# Side-chain changes in a minibinder against Rap1 GTPase-GDP dissociation stimulator 1-like protein

The target is Rap1 GTPase-GDP dissociation stimulator 1-like isoform X1 of the sperm whale, Physeter macrocephalus, possibly a single domain of it.

Target sequence: MLSAGVTEAVLKFLKSEMPPVQFKLLGTLRMLIDAQAEAAEQLGTNVKLVERLVEWCEAKDHAGVMGESNRLLSALIRHSKSKVSPGGNRSFIYEID

Starting minibinder, 93 residues: NPEDEEEIEISPEAITVIITLLLKVLAGEKPTKEEKKERKRLAKKTFAPYLNSKNARIRKDYLKRALEIVNGDPTFKELPKALMLLADALGVN

The predicted pose of the binder on its target:
Amino acid sequence: MLSAGVTEAVLKFLKSEMPPVQFKLLGTLRMLIDAQAEAAEQLGTNVKLVERLVEWCEAKDHAGVMGESNRLLSALIRHSKSKVSPGGNRSFIYEID
Amino acid sequence: NPEDEEEIEISPEAITVIITLLLKVLAGEKPTKEEKKERKRLAKKTFAPYLNSKNARIRKDYLKRALEIVNGDPTFKELPKALMLLADALGVN
């Protein structure tokens, strides 16, 4: 189980690092959530992380980072789909689609 | 070299433990005695089935170097190197 402090540290690290490091960390996180569903749930419900991924998907700064952000966000959405109701219940991830 | 083309599969357990350790170090958490023992076990076991592969020996070296950094009380500026080594060891991208 990831602590809340771990997610905050990841966000600070991503914000302070160069695109090649950002790219590798995003890919590493995707590997983690594929290996452990609990991590996927914890990361997918973290509003600050999800908002940052959306911002990077919308930014046109770096194709590689944008692509990895999109792949990670898509993976998180897939893990949350069993909880999303078509009846309009709010899901932060659902509204991003 | 054909021997360098052997496909390497790393267990989800190893992936989880290794990545979680790096993330905890990013958060400034110090490893417990038990976690240090687990690092040593993982360094030995992750690539054990593949030790006749040059690729596996290179990736094992990357993993060992990444773990040496995280075990040595790294500064924040040393963490990008540990991440890059660890990602390469795990076959990220």
């Amino acid at each position: 189980m990831l602590s809340a402090g771990v997610t905050e540290a990841v966000l600070k690290f991503l914000k302070s690092e160069m695109p090649p490091v950002q790219f590798k960390l995003l890919g590493t996180l995707r590997m983690l959530i594929d290996a452990q569903a609990e991590a996927a749930e914890q990361l997918g419900t973290n509003v600050k992380l999800v908002e940052r991924l959306v911002e990077w998907c919308e930014a046109k700064d770096h194709a590689g980072v944008m692509g990895e952000s999109n792949r990670l966000l898509s993976a998180l959405i897939r893990h949350s789909k069993s909880k999303v109701s078509p009846g309009g219940n709010r899901s932060f991830i659902y509204e991003i689609d | 070299n054909p021997e360098d083309e052997e496909e390497i599969e790393i267990s989800p357990e190893a992936i989880t433990v290794i990545i979680t350790l790096l993330l905890k170090v990013l958060a400034g958490e110090k490893p417990t005695k038990e976690e240090k023992k687990e690092r040593k076990r993982l360094a030995k076991k992750t690539f054990a089935p593949y030790l006749n592969s040059k690729n596996a020996r290179i990736r094992k070296d990357y993993l060992k170097r990444a773990l040496e950094i995280v075990n040595g009380d790294p500064t924040f500026k040393e963490l990008p190197k540990a991440l890059m080594l660890l990602a390469d060891a795990l076959g990220v991208n």

The site is mostly helical and nonpolar. Binder helix 1 lies against target Val6, Phe13 and a patch running from Thr28 to Gln36. Binder helix 4 and the tail after it cover target Phe13, Val21, Lys24, Leu25 and Met31, with a salt bridge from binder Asp88 to target Lys24.

All structures and effects on binding described here come from computation, not experiment. Each candidate is made from, and compared with, the working design, meaning the best one so far.

## P12A, K24D and F76L

In binder helix 1, Pro12 rests on target Ala35 and the binder's own Lys24 grazes target Val6; in helix 4, Phe76 meets target Phe13. Changing them to alanine, aspartate and leucine is predicted to be strongly deleterious. No reliable bound arrangement emerges. Lost nonpolar surface or the charge reversal could be responsible, but the changes cannot be separated.

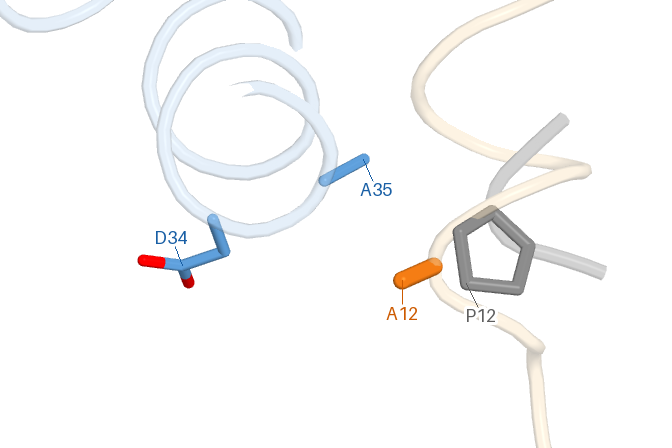
P12A, overlaid on the earlier pose near target Asp34 and Ala35, with the old side chain gray, the new one orange and target residues blue. Each close-up shows one of several predicted models, with close polar atoms joined by dashes; the discussion ignores those that don't recur across predictions.

## E29D

Glu29, in a binder loop, hydrogen-bonds to target Ser3. Aspartate keeps the charge on a shorter arm. Predicted affinity falls sharply, and the binder's placement becomes uncertain. The carboxylate may no longer reach the serine, though that hardly explains so large an effect.

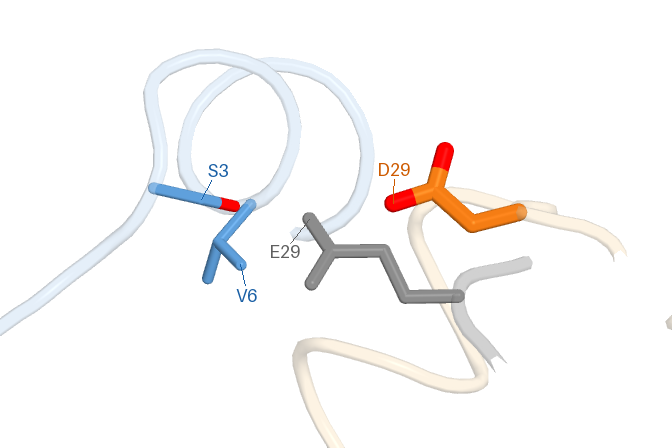
E29D beside target Ser3 and Val6.

## A27L

Ala27 of binder helix 1, which sits against target Val6, becomes leucine. The change is computed to be highly unfavorable. There is no trustworthy complex to inspect, but a plausible inference is that the space fits a methyl group and little more.

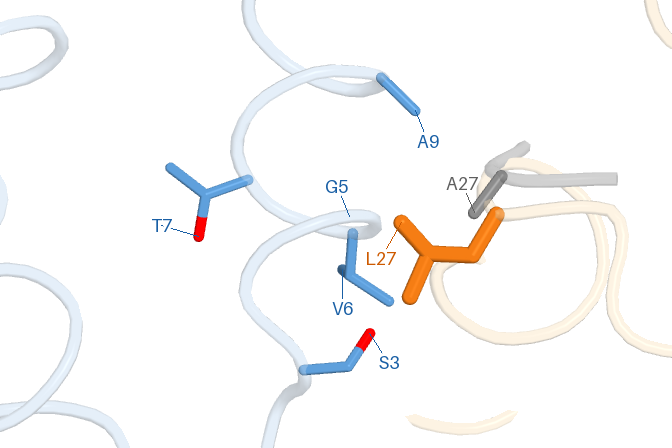
A27L, overlaid on the earlier pose near target Ser3, Val6 and Ala9.

## L51G

Leu51 lies in a binder loop and has no lasting contact with the target. Replacing it with glycine is predicted to be beneficial, and L51G enters the working design. Gly51 also stays off the target, but binder Asn93 gains hydrogen bonds to target Lys24 and the backbone of target Phe23. A more flexible loop might let the binder settle differently, though the contacts show no direct link.

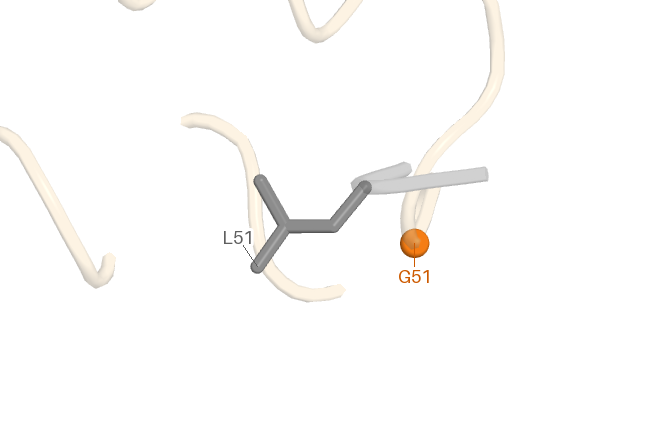
L51G, with no target residue close enough to draw.

## L83I, A87E and D88E

In binder helix 4, Leu83 touches target Lys24 and Leu25, Ala87 leans on the same lysine, and Asp88 pairs with its charge. With isoleucine and two glutamates in their places, predicted affinity drops steeply. No dependable binding mode remains. Branching near the backbone and longer acidic side chains may crowd the lysine, although no single change can be blamed.

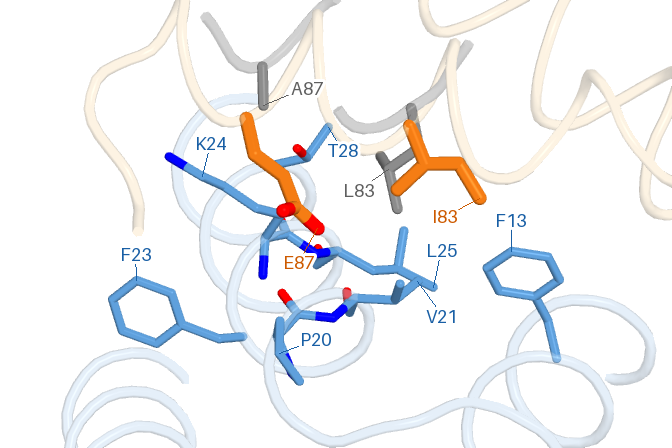
L83I and A87E, overlaid on the earlier pose near target Phe23, Lys24 and Leu25.

## L83F

Here binder Leu83 alone, seated against target Lys24 and Leu25, becomes phenylalanine. This is computed to be strongly unfavorable. The ring contacts target Phe13 and Leu25, while binder Pro80 leaves target Val21 and binder Asn93 loses its bond to the target Phe23 backbone. The extra bulk probably shifts helix 4.

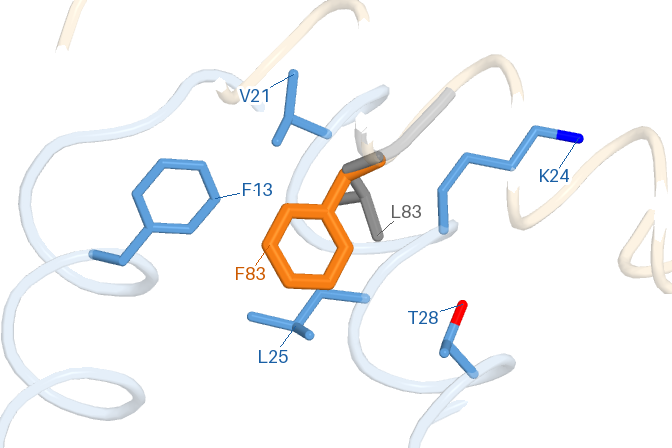
L83F among target Phe13, Val21, Lys24 and Leu25.

## M84I, V92P and N93S

Met84 of binder helix 4 touches target Lys24. In the binder's tail, Val92 makes a backbone hydrogen bond to that lysine and covers target Gly27, Thr28 and Met31, while Asn93 bonds to target Phe23 and Lys24. The three changes together are predicted to be severely deleterious. Ile84 only brushes the lysine, and neither Pro92 nor Ser93 holds a contact. Proline, with its constrained backbone and missing amide hydrogen, may help detach the tail, but its role is not isolated.

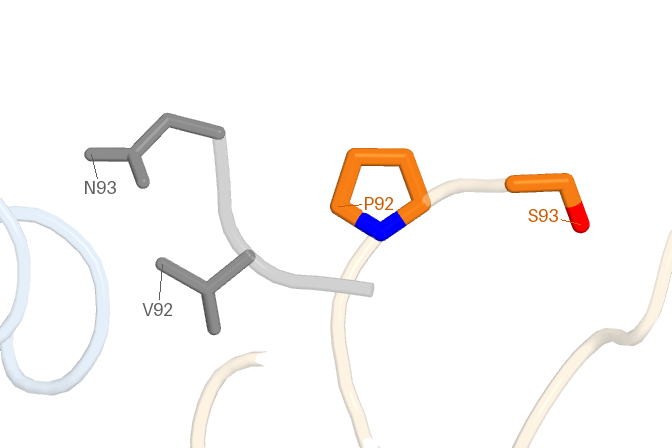
V92P and N93S, with the old binder overlaid on the new pose and no target residue close enough to draw.

## K24I, L26M and L83V

In binder helix 1, Lys24 skims target Val6 and Leu26 meets target Phe13; binder Leu83 lies on target Lys24 and Leu25. Predicted affinity falls with these three changes. Ile24 makes no stable contact, Met26 spreads over target Val10, Phe13 and Leu25, and Val83 adds target Phe13. However, the tail loses its hold on target Phe23 and Thr28, which may outweigh the new packing.

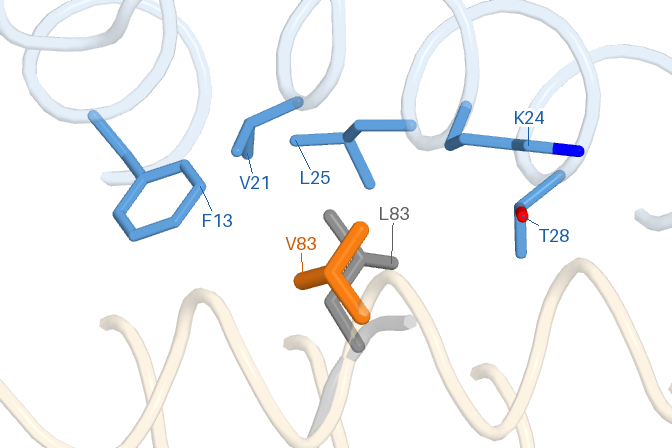
L83V near target Phe13, Lys24 and Leu25.

## I15A

Ile15 of binder helix 1 spans target Met31 and Ala35. Trimming it to alanine is predicted to be neutral, and the working design stays as it is. Ala15 still reaches target Met31, though binder Thr16 leaves target Leu32 and binder Val92 loses its backbone bond to target Lys24. Bulk at position 15 appears dispensable.

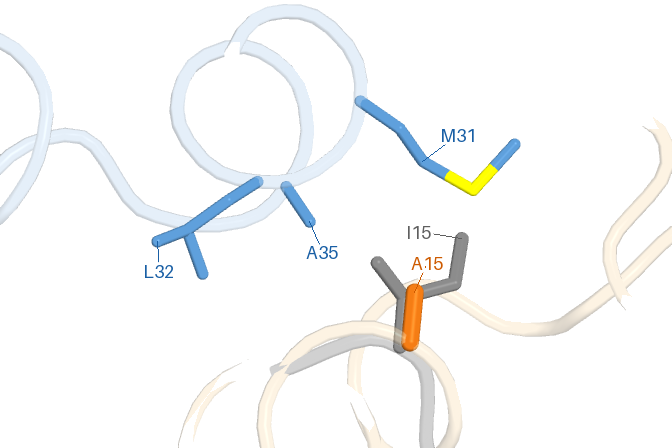
I15A beside target Met31, Leu32 and Ala35.

## I19M, L79K and L83T

Ile19 of binder helix 1 nestles among target Thr28, Met31 and Leu32. In binder helix 4, Leu79 meets target Phe13, and Leu83 meets target Lys24 and Leu25. Substituting methionine, lysine and threonine is computed to be very unfavorable, leaving no well-defined complex. Placing a charge and a hydroxyl on a nonpolar face is a likely cost, and methionine's different shape may contribute.

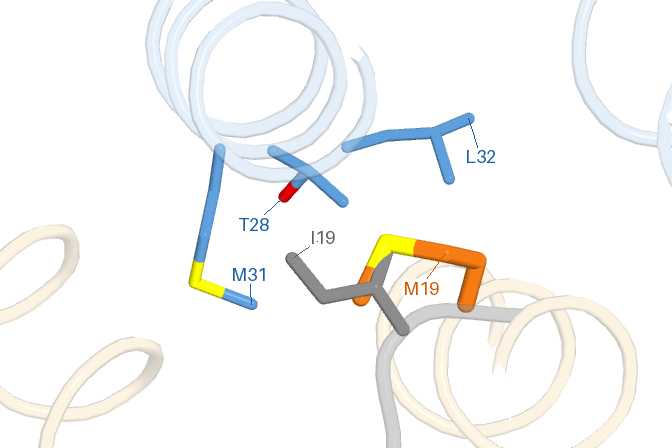
I19M near target Thr28, Met31 and Leu32.

## I15A, L21F and V70L

Binder Ile15, on target Met31 and Ala35, again becomes alanine, while Leu21 in helix 1 and Val70 in helix 3, neither in steady contact with the target, grow larger. Predicted affinity rises, and all three changes join L51G in the working design.

Ala15 keeps target Met31, and the losses seen with I15A alone recur. Phe21 and Leu70 stay off the target, yet binder Asn93 gains a hydrogen bond to target Glu68. Since I15A alone is neutral, the gain probably involves one or both larger residues, perhaps through the binder's internal packing.

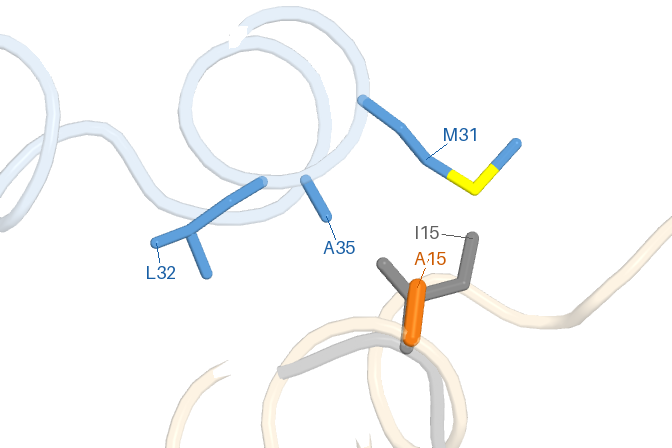
I15A with target Met31, Leu32 and Ala35.

## A66V

Ala66 of binder helix 3 has no persistent target contact. Valine here is predicted to be deleterious. It too stays off the target, but binder Pro12, Ala15 and Leu79 lose target Ala35, Met31 and Phe13, respectively, while binder Thr16 regains target Leu32. The branched side chain may disturb the spacing of the binder's helices.

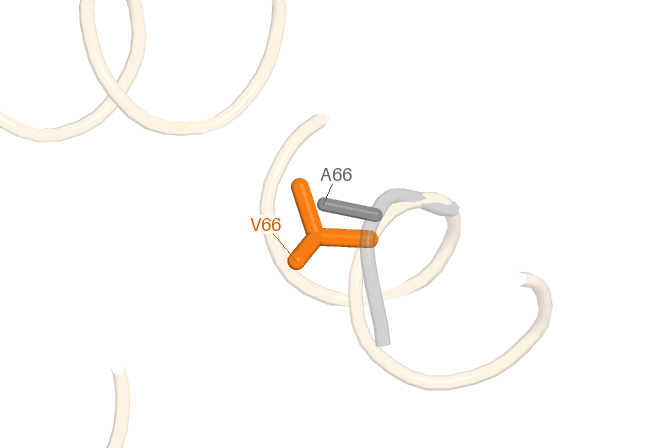
A66V, with no target residue near enough to show.

## T16A, A48K and T75N

Thr16 of binder helix 1 touches target Gln36, whereas binder Ala48 in helix 2 and Thr75 in a loop have no regular partner on the target. Changing all three leaves predicted affinity about level, and none is kept. Ala16 lightly brushes target Leu32, Ala35 and Gln36, and Lys48 and Asn75 remain outside the interface, suggesting that little rests on these side chains.

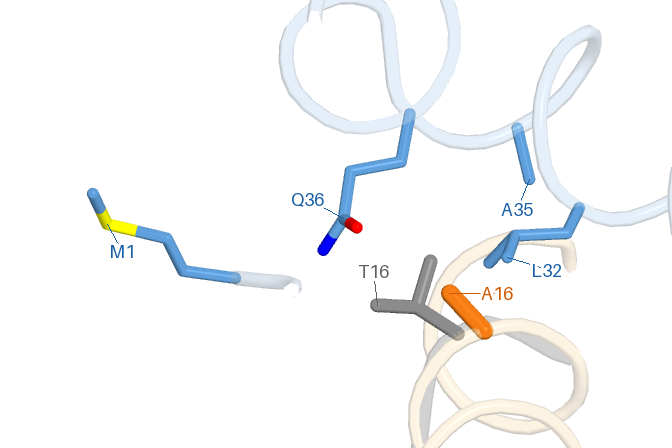
T16A near target Leu32, Ala35 and Gln36.

## A15I, Y62K and K77E

Binder Ala15, on target Met31, reverts to isoleucine, alongside charge changes at Tyr62 in helix 3 and Lys77 in helix 4, both off the interface. The candidate is computed to be neutral and is set aside. Ile15 recovers target Ala35, while Lys62 and Glu77 form no lasting target contacts. The extra packing again seems to add little.

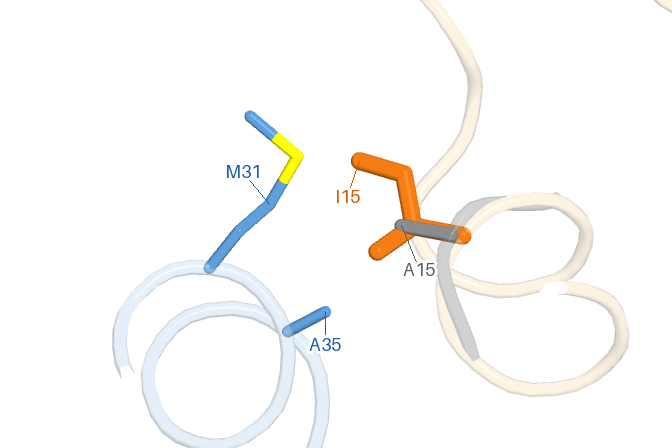
A15I beside target Met31 and Ala35.

## T16A

Binder Thr16, against target Gln36, now becomes alanine by itself. Predicted affinity is essentially unchanged, so threonine stays. Ala16 has only glancing contact with target Leu32, Ala35 and Gln36, which implies that threonine's closer fit contributes little.

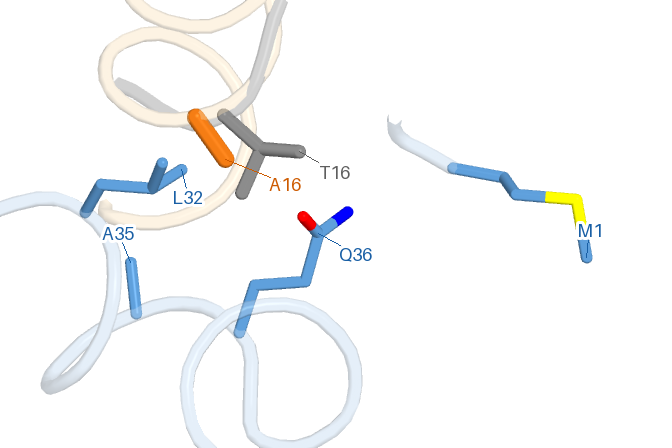
T16A with target Met1, Leu32, Ala35 and Gln36.

## A15L, L22I and L26M

Along binder helix 1, Ala15 touches target Met31, Leu22 grazes target Thr28, and Leu26 meets target Phe13. These nonpolar exchanges are predicted to be neutral and are not adopted. Leu15 adds target Ala35, Met26 adds target Leu25, and Ile22 loses touch. Contacts with target Ser3, Val6 and Lys24 return elsewhere, but binder Asn93 releases target Phe23, so gains and losses may cancel.

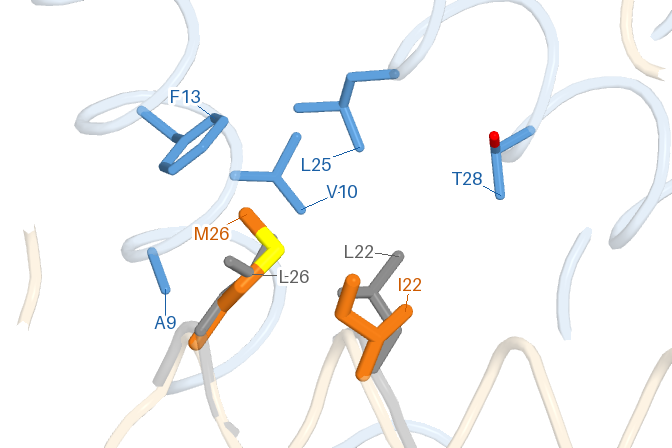
L26M and L22I near target Phe13, Leu25 and Thr28.

## V92N

Val92 in the binder's tail, covering target Gly27, Thr28 and Met31, becomes asparagine. The change is computed to be unfavorable. Asn92 stays against target Gly27 and hydrogen-bonds to its backbone and to target Thr28, but gives up target Met31. The new bonds probably fail to repay the lost nonpolar contact and the cost of stripping water from an amide.

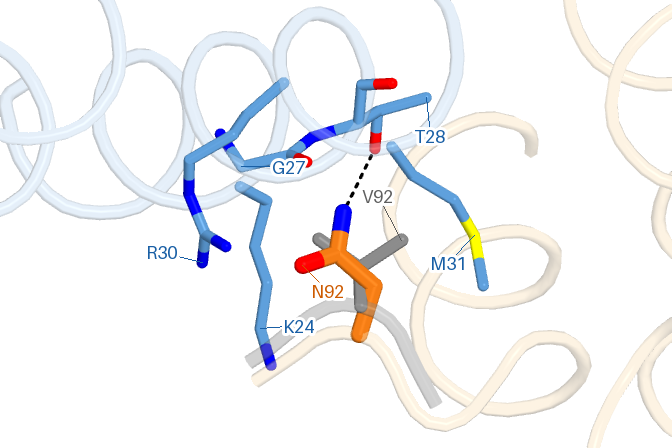
V92N among target Gly27, Thr28 and Met31.

## T16H

Histidine replaces binder Thr16, next to target Gln36. Predicted affinity holds steady, and the change is not retained. His16 rests on the same glutamine, so this position apparently has room for a ring without profiting from it.

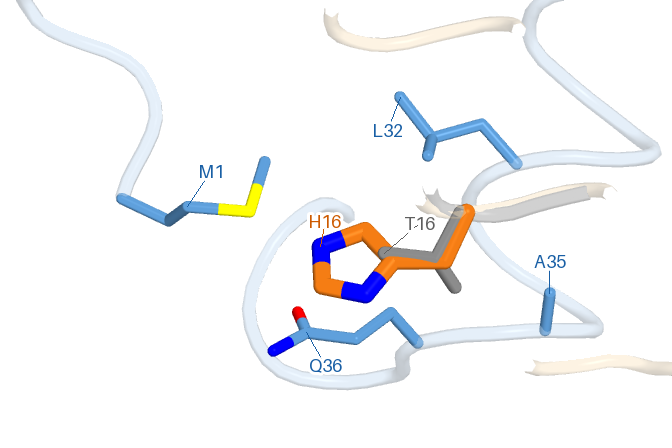
T16H near target Leu32, Ala35 and Gln36.

## T16G, T20A and F76E

In binder helix 1, Thr16 touches target Gln36 and Thr20 skims target Leu2 and Leu32; in helix 4, Phe76 lies on target Phe13 and Ser16. The combination is predicted to be neutral and is not carried forward. Gly16 and Ala20 make only faint contacts, Glu76 has no steady one, and binder Leu79 leaves target Phe13. Compensation may come from binder Leu83, Leu23 and Glu29, which pick up target Phe13, Val6 and Ser3, respectively.

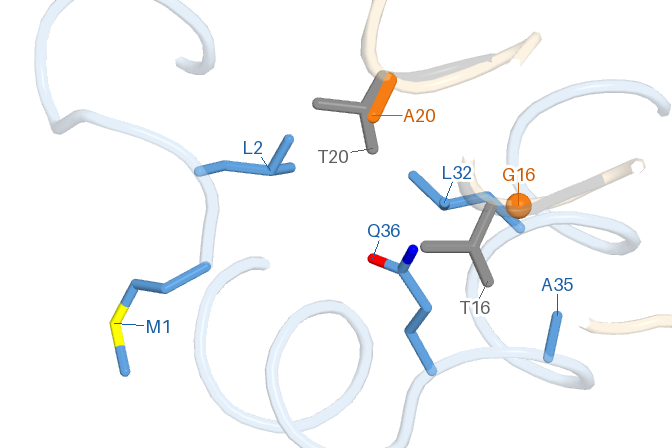
T16G and T20A near target Leu2, Leu32 and Gln36.

## The final design

The best design overall carries I15A, L21F, L51G and V70L, and is predicted to bind better than the starting one.

Final sequence: NPEDEEEIEISPEAATVIITFLLKVLAGEKPTKEEKKERKRLAKKTFAPYGNSKNARIRKDYLKRALEILNGDPTFKELPKALMLLADALGVN

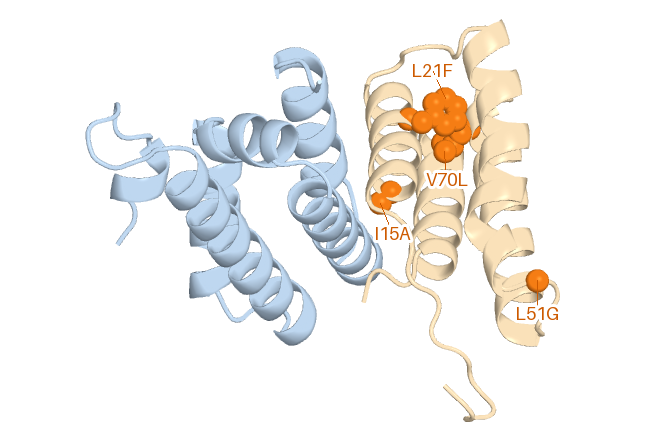
The whole final complex, with the target pale blue, the binder pale orange and side chains that differ from the start as orange spheres.

## What the target asks of a binder

The predictions favor a nonpolar face built from two helices. On binder helix 1, Ile19 meets target Thr28, Met31 and Leu32, Leu23 meets target Leu2, Val10 and Leu29, and Leu26 meets target Phe13. Position 27 favors alanine over leucine against target Val6. On binder helix 4, Leu79 and Pro80 cover target Phe13, while Leu83, Met84, Ala87 and the acidic Asp88 surround target Lys24. Every candidate that replaces Leu83 lowers predicted affinity, although only phenylalanine is tested alone. For most of these positions, the case rests on modelled contacts.

In the binder's tail, the predictions favor nonpolar Val92 against target Met31, and both improvements coincide with new hydrogen bonds from Asn93, to target Phe23, Lys24 or Glu68. Binder positions 15 and 16 tolerate varied sizes, and Phe76 is replaceable in at least one combination. Residues outside the interface can matter in either direction.

The predictions argue against extra bulk at binder positions 27, 66 and 83, a polar residue at 92, and combinations that detach the tail or put polar groups at 79 and 83. They also disfavor shortening binder Glu29, for unclear reasons, since its bond to target Ser3 is absent from the final design.